Mutating a minibinder against a YfiR family protein

The target is a YfiR family protein from an Acidobacteriota bacterium.

Target sequence: MMAAILLLNAGQWAHAASETNNEYAVKAAFLFHFAQLTTWPAQMFPHPDSPVVFCTIGRDPFDGSLDNAVAGKKIQGHPVKVLHLKQMAGLQGCHLLFTGEQEMSRMSALNTALRGLPVLTVGESESFLKQGGMIDFRSEKDRLRFDVNLGPAQSSSLGFSSTLLSLARTVIQAH

Starting binder sequence: NSEDLPKEVLLYISIIIDFLELAAKQPDKKQDYFNIAMYAFKNIEERTSKEQFYEEASERLKNDPELLKILEEFYKELKAE

All structures and binding effects here are computed, not measured.

Q: Compared with the parent, meaning the best design so far, does mutating binder isoleucine 15 to tryptophan improve binding?

A: No, predicted binding declines sharply. Ile15, in the binder's first helix, rests against the target's Ala29, Phe30 and His33. With tryptophan, the binder cannot be placed reliably, which suggests that the double ring is too bulky here.

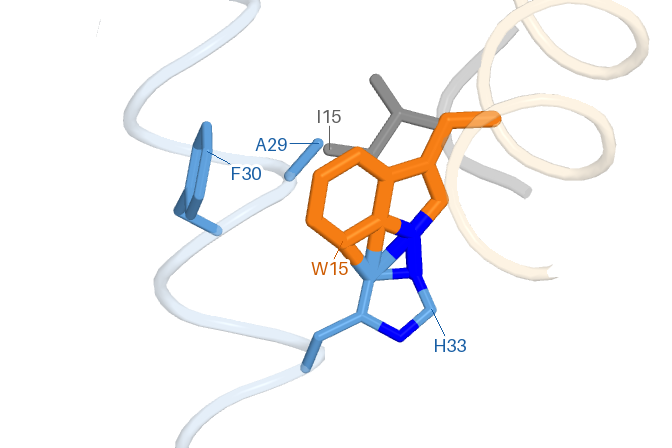
Isoleucine 15 to tryptophan, with the old side chain gray, the new one orange, and target Ala29, Phe30 and His33 blue. Here and below, any dashes link polar atoms that lie close in one sampled model; the text follows the consensus of the predictions, so the two can differ.

Q: Does tyrosine 39 to phenylalanine push the binder's affinity up or down?

A: Far down, by prediction. From the second helix, either ring lies against the target's Asn22, Glu23 and Val26, so the contacts do not explain the loss. The missing hydroxyl may suit these partly polar surroundings.

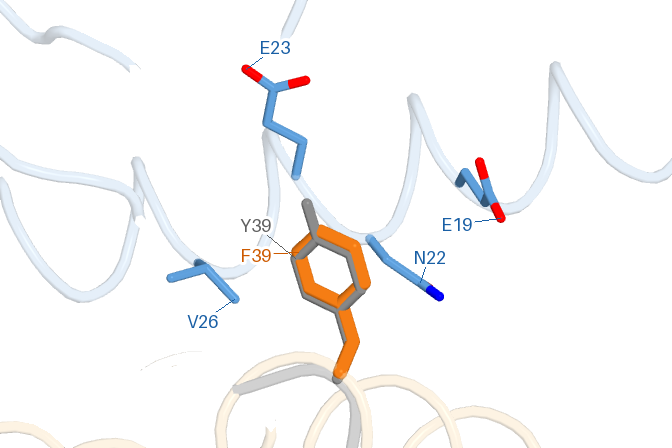
Tyrosine 39 to phenylalanine, with target Glu19, Asn22, Glu23 and Val26.

Q: Does the leucine 11 to tyrosine variant outperform the parent?

A: No, it is predicted to underperform badly. Leu11, in the first helix, nestles among the target's Phe30, His33 and Leu167. Tyrosine keeps Leu167 and reaches Leu37 but gives up Phe30 and His33, probably because it is too long for the same space.

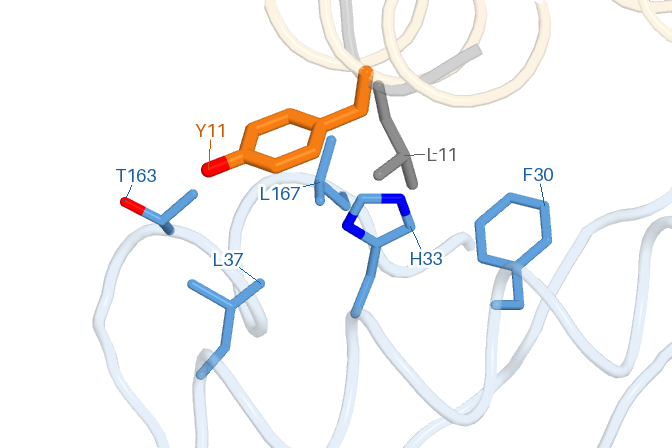
Leucine 11 to tyrosine, with target Phe30, His33, Leu37, Thr163 and Leu167.

Q: Is binding worse or better with leucine 11 to isoleucine, aspartate 18 to asparagine and glutamate 21 to lysine?

A: Much worse, as modelled. Ile11 loses the target's His33. Binder Asp18 hydrogen-bonds to that histidine and forms a salt bridge with target Lys73, while neutral Asn18 does neither. Position 21 loses a faint contact with Lys73, and binder Phe19 leaves target Val26. Losing both holds on His33 may matter, but no single mutation can be blamed.

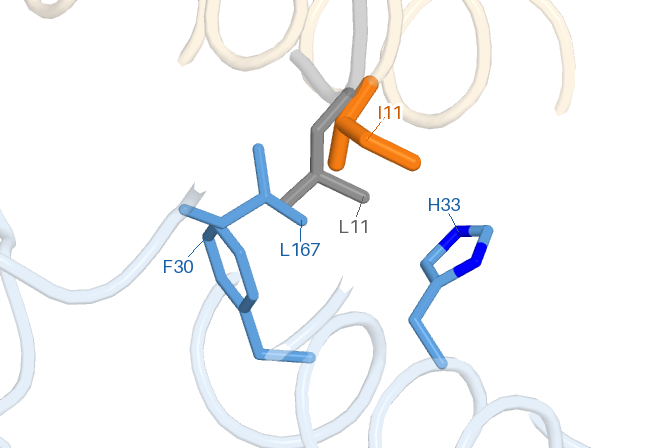
Leucine 11 to isoleucine, with target Phe30, His33 and Leu167.

Q: Do lysine 7 to proline, tyrosine 39 to arginine and asparagine 43 to glutamine make a weaker binder?

A: Yes, weaker by prediction. Position 7 still only grazes the target. Arg39 gains a salt bridge with target Glu19 and keeps Asn22, but loses Glu23 and Val26. Binder Asn43 hydrogen-bonds to the backbone of target Leu144; the longer glutamine bonds to the Asp142 backbone instead and leans on Arg143. Binder Ile36 also leaves target Ala25. The new contacts apparently do not repay the combined cost.

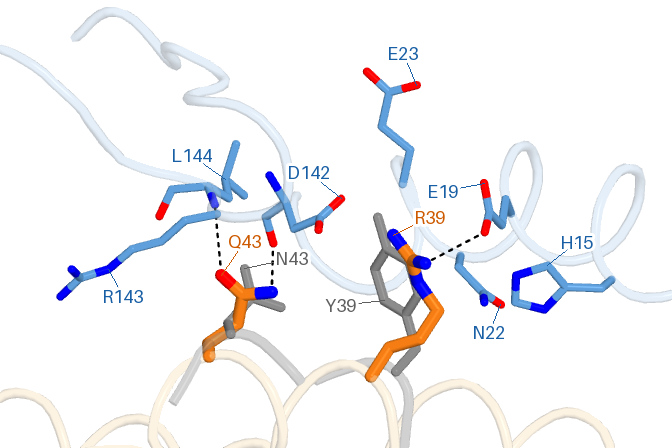
Tyrosine 39 to arginine and asparagine 43 to glutamine, with target His15, Glu19, Asn22, Glu23, Asp142, Arg143 and Leu144.

Q: Has binding improved over the parent with lysine 25 to arginine?

A: No, computed binding has declined. Lys25, in the first helix, just brushes the target's Ala71, and arginine brushes both Ala71 and Asn68. The charge is unchanged, and such light contacts leave the decline unexplained.

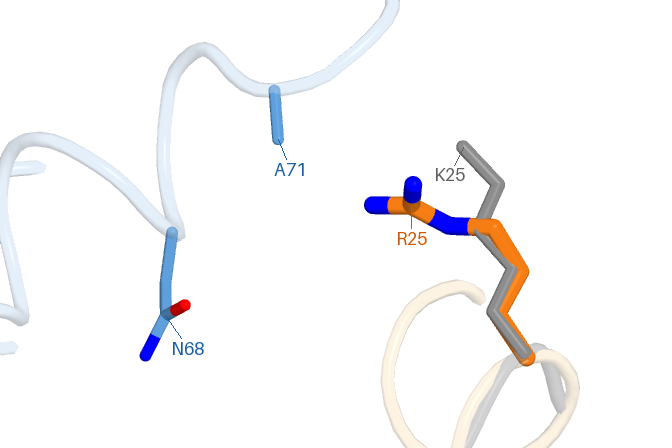
Lysine 25 to arginine, with target Asn68 and Ala71.

Q: Which way does affinity move with leucine 22 to histidine, asparagine 43 to tyrosine and arginine 47 to tyrosine?

A: Steeply down, in the prediction. Leu22 lies against target Asn68, whereas histidine bonds to its backbone and touches Ala69. Tyr47, in a binder loop, replaces a likely repulsion from target Arg143 with packing. Tyr43 covers target Asp142, Arg143 and Leu144 but forfeits the backbone hydrogen bond, and binder Ile36 leaves target Asn22. Added packing may be a poor substitute for that bond, though this step cannot separate the causes.

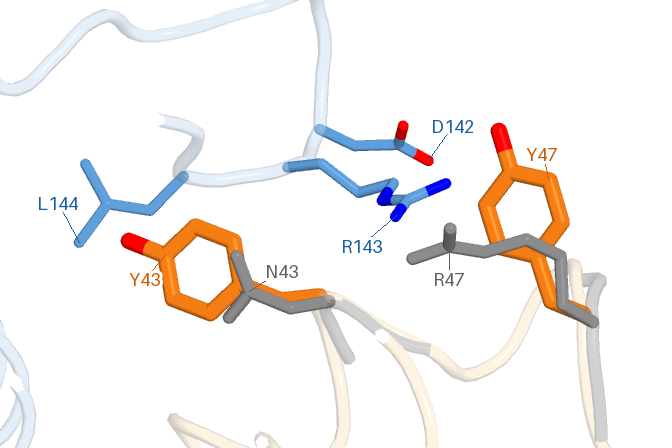
Asparagine 43 to tyrosine and arginine 47 to tyrosine, with target Asp142, Arg143 and Leu144.

Q: Does the aspartate 18 to proline variant outperform the parent?

A: No, it is expected to fall far short. The hydrogen bond to target His33 and the salt bridge with Lys73 both disappear. Proline also lacks the backbone NH that a helix needs, so it may distort the first helix; neighbouring binder Phe19 does lose target Val26.

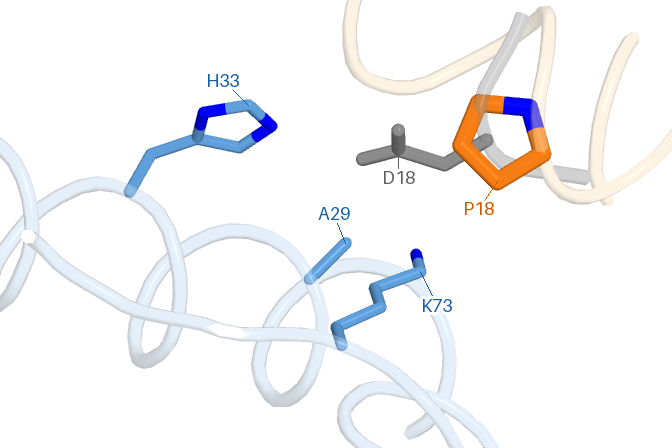
Aspartate 18 to proline, with target Ala29, His33 and Lys73.

Q: Is binding worse or better with lysine 7 to leucine?

A: Better, as predicted, and this variant becomes the parent. Lys7, early in the first helix, skims the target's Ser166 and Leu167. Leucine skims these and Thr163 too. A nonpolar side chain plausibly suits the neighbourhood of Leu167 better than a charge does, although the contacts are too light to settle the reason.

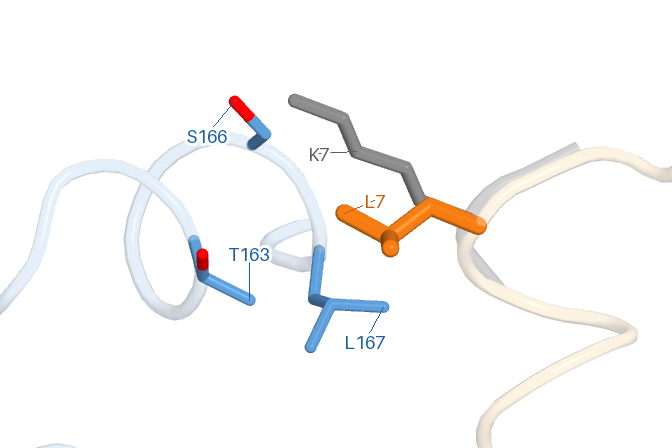
Lysine 7 to leucine, with target Thr163, Ser166 and Leu167.

Q: Do glutamate 8 to alanine, tyrosine 12 to glutamine and aspartate 18 to proline weaken this binder?

A: Yes, it is predicted to be much weaker. In this parent, Glu8 forms salt bridges with the target's Arg143 and Arg145, which alanine cannot do. Tyr12 rests on target Phe30 and hydrogen-bonds to the Leu144 backbone, while glutamine holds no lasting contact. Pro18 again loses His33. Binder Asn43 now bonds to Leu144 through its own backbone, and binder Ile44 meets target Val26 and Phe30, apparently without making up the losses.

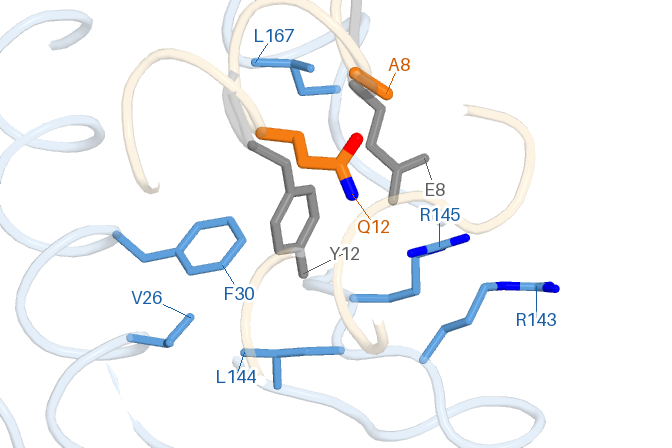
Glutamate 8 to alanine and tyrosine 12 to glutamine, with target Val26, Phe30, Arg143, Leu144, Arg145 and Leu167.

Q: Does glutamate 8 to alanine on its own improve on the parent?

A: No, modelled binding drops greatly. Both salt bridges give way to a faint touch on target Leu167. Binder Lys42, Asn43 and Glu45 pick up contacts with target Arg143, but none takes over Arg145. A negative charge facing that arginine appears important.

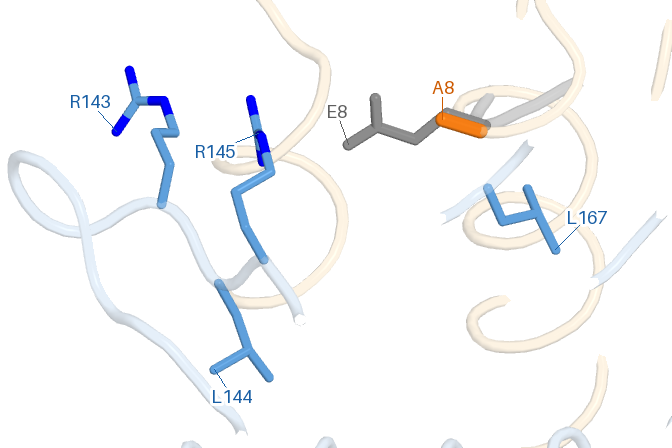
Glutamate 8 to alanine, with target Arg143, Leu144, Arg145 and Leu167.

Q: Do serine 14 to valine, aspartate 18 to glutamate and leucine 20 to phenylalanine push affinity up or down?

A: Up, by computation, and all three pass into the new parent. The longer Glu18 keeps the hydrogen bond to target His33 and also lies against it, while the Lys73 salt bridge goes. Val14, like serine, only grazes His33, and position 20 has no lasting target contact either way. Binder Leu22 gains packing against target Asn68. A closer fit around His33 may help, but the credit cannot be divided. The Lys73 bridge seems dispensable in this combination.

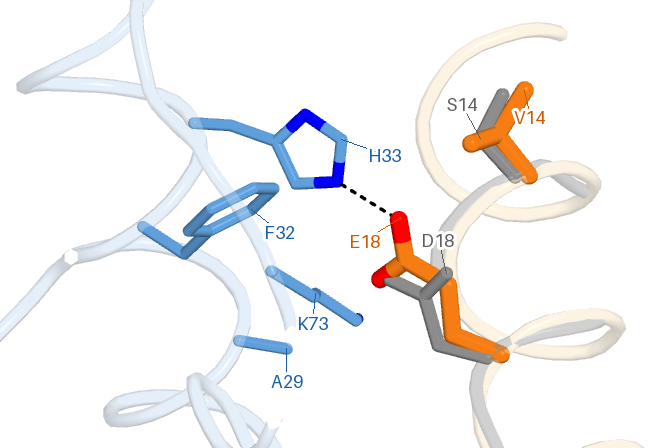
Aspartate 18 to glutamate and serine 14 to valine, with target Ala29, Phe32, His33 and Lys73.

Q: Does a variant with phenylalanine 19 to tryptophan, leucine 22 to tyrosine and tyrosine 39 to glutamate outperform the parent?

A: No, its predicted binding is far poorer. In the parent, Phe19 covers the target's Ala25, Val26 and Ala29, Leu22 meets Asn68, and Tyr39 meets Asn22, Glu23 and Val26. The variant has no dependable bound arrangement, so explanations are tentative: the larger rings may crowd the target, and Glu39 may repel its Glu23.

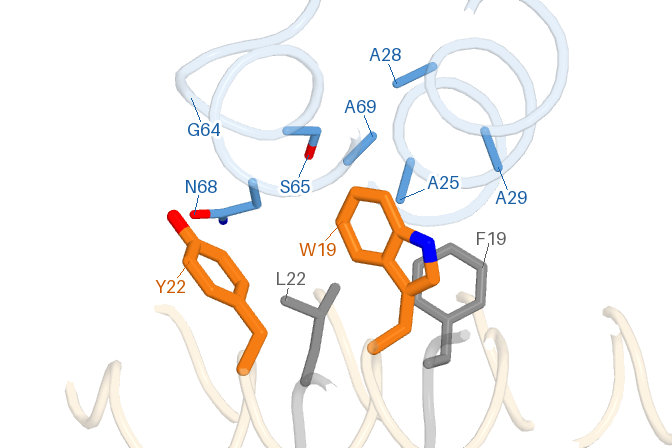
Phenylalanine 19 to tryptophan and leucine 22 to tyrosine, laid onto the parent's pose, with target Ala25, Ala28, Ala29, Gly64, Ser65, Asn68 and Ala69.

Q: Is binding worse or better with glutamate 8 to valine, leucine 11 to serine and tyrosine 12 to leucine?

A: Far worse, as computed. Val8 trades the salt bridge with target Arg145 for packing against Leu167. Small, polar Ser11 keeps Leu167 but loses Phe30 and His33. Leu12 still meets Phe30 but has no hydroxyl for the Leu144 backbone. Binder Arg47 also ends up near the like-charged target Arg145. Any of these could contribute.

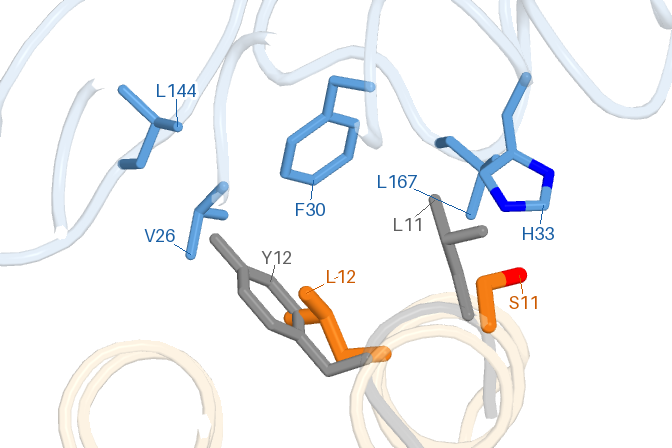
Leucine 11 to serine and tyrosine 12 to leucine, with target Val26, Phe30, His33, Leu144 and Leu167.

Q: Do glutamate 3 to alanine, tyrosine 12 to asparagine and serine 58 to lysine make a weaker binder?

A: Yes, it is expected to be weaker. Binder positions 3, in a loop, and 58, in the third helix, have no lasting target contact before or after. The shorter Asn12 hardly reaches target Phe30 and loses the bond to Leu144. Binder Asn43 gains packing against Leu144, while binder Leu22 leaves target Asn68. Position 12 is the likeliest cause, though it is not tested alone.

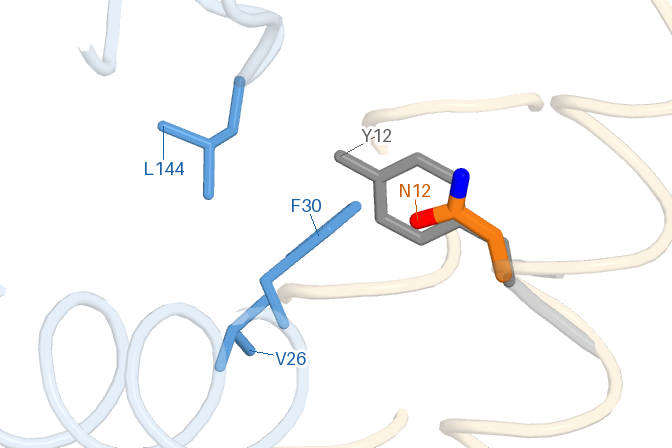
Tyrosine 12 to asparagine, with target Val26, Phe30 and Leu144.

The best design overall carries lysine 7 to leucine, serine 14 to valine, aspartate 18 to glutamate and leucine 20 to phenylalanine. It is predicted to bind far better than the starting binder, with a confidently modelled interface in which its Leu7 now sits against target Leu167.

Final binder sequence: NSEDLPLEVLLYIVIIIEFFELAAKQPDKKQDYFNIAMYAFKNIEERTSKEQFYEEASERLKNDPELLKILEEFYKELKAE

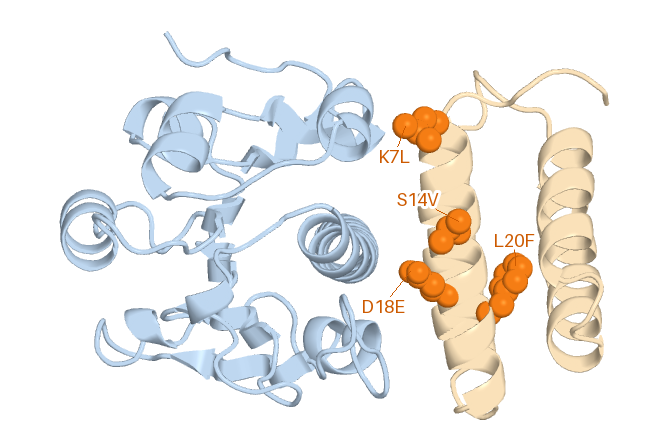
The final complex, with the target pale blue, the binder pale orange, and side chains that differ from the start as orange spheres.

What, then, does this target want? The predictions favor a closely fitted nonpolar face on the binder's first helix: Leu11, Ile15 and Phe19 over the target's Ala25, Val26, Ala29, Phe30 and His33, with Leu7 beside target Leu167 and Leu22 against target Asn68. From the second helix, they favor Tyr39, hydroxyl included, over target Asn22, Glu23 and Val26, with Ile36 also at the interface.

Around this core they favor an acid at binder position 8 for target Arg145 and an acid at 18 that hydrogen-bonds to target His33. Binder Tyr12 and Asn43 both bond to the target's Leu144 backbone and look worth keeping, although they are only ever replaced in combination.

The predictions argue against large rings at binder positions 11 and 15, proline at 18 and removing the charge at 8. They also caution against assuming that a similar side chain is safe, as phenylalanine at 39 and arginine at 25 show.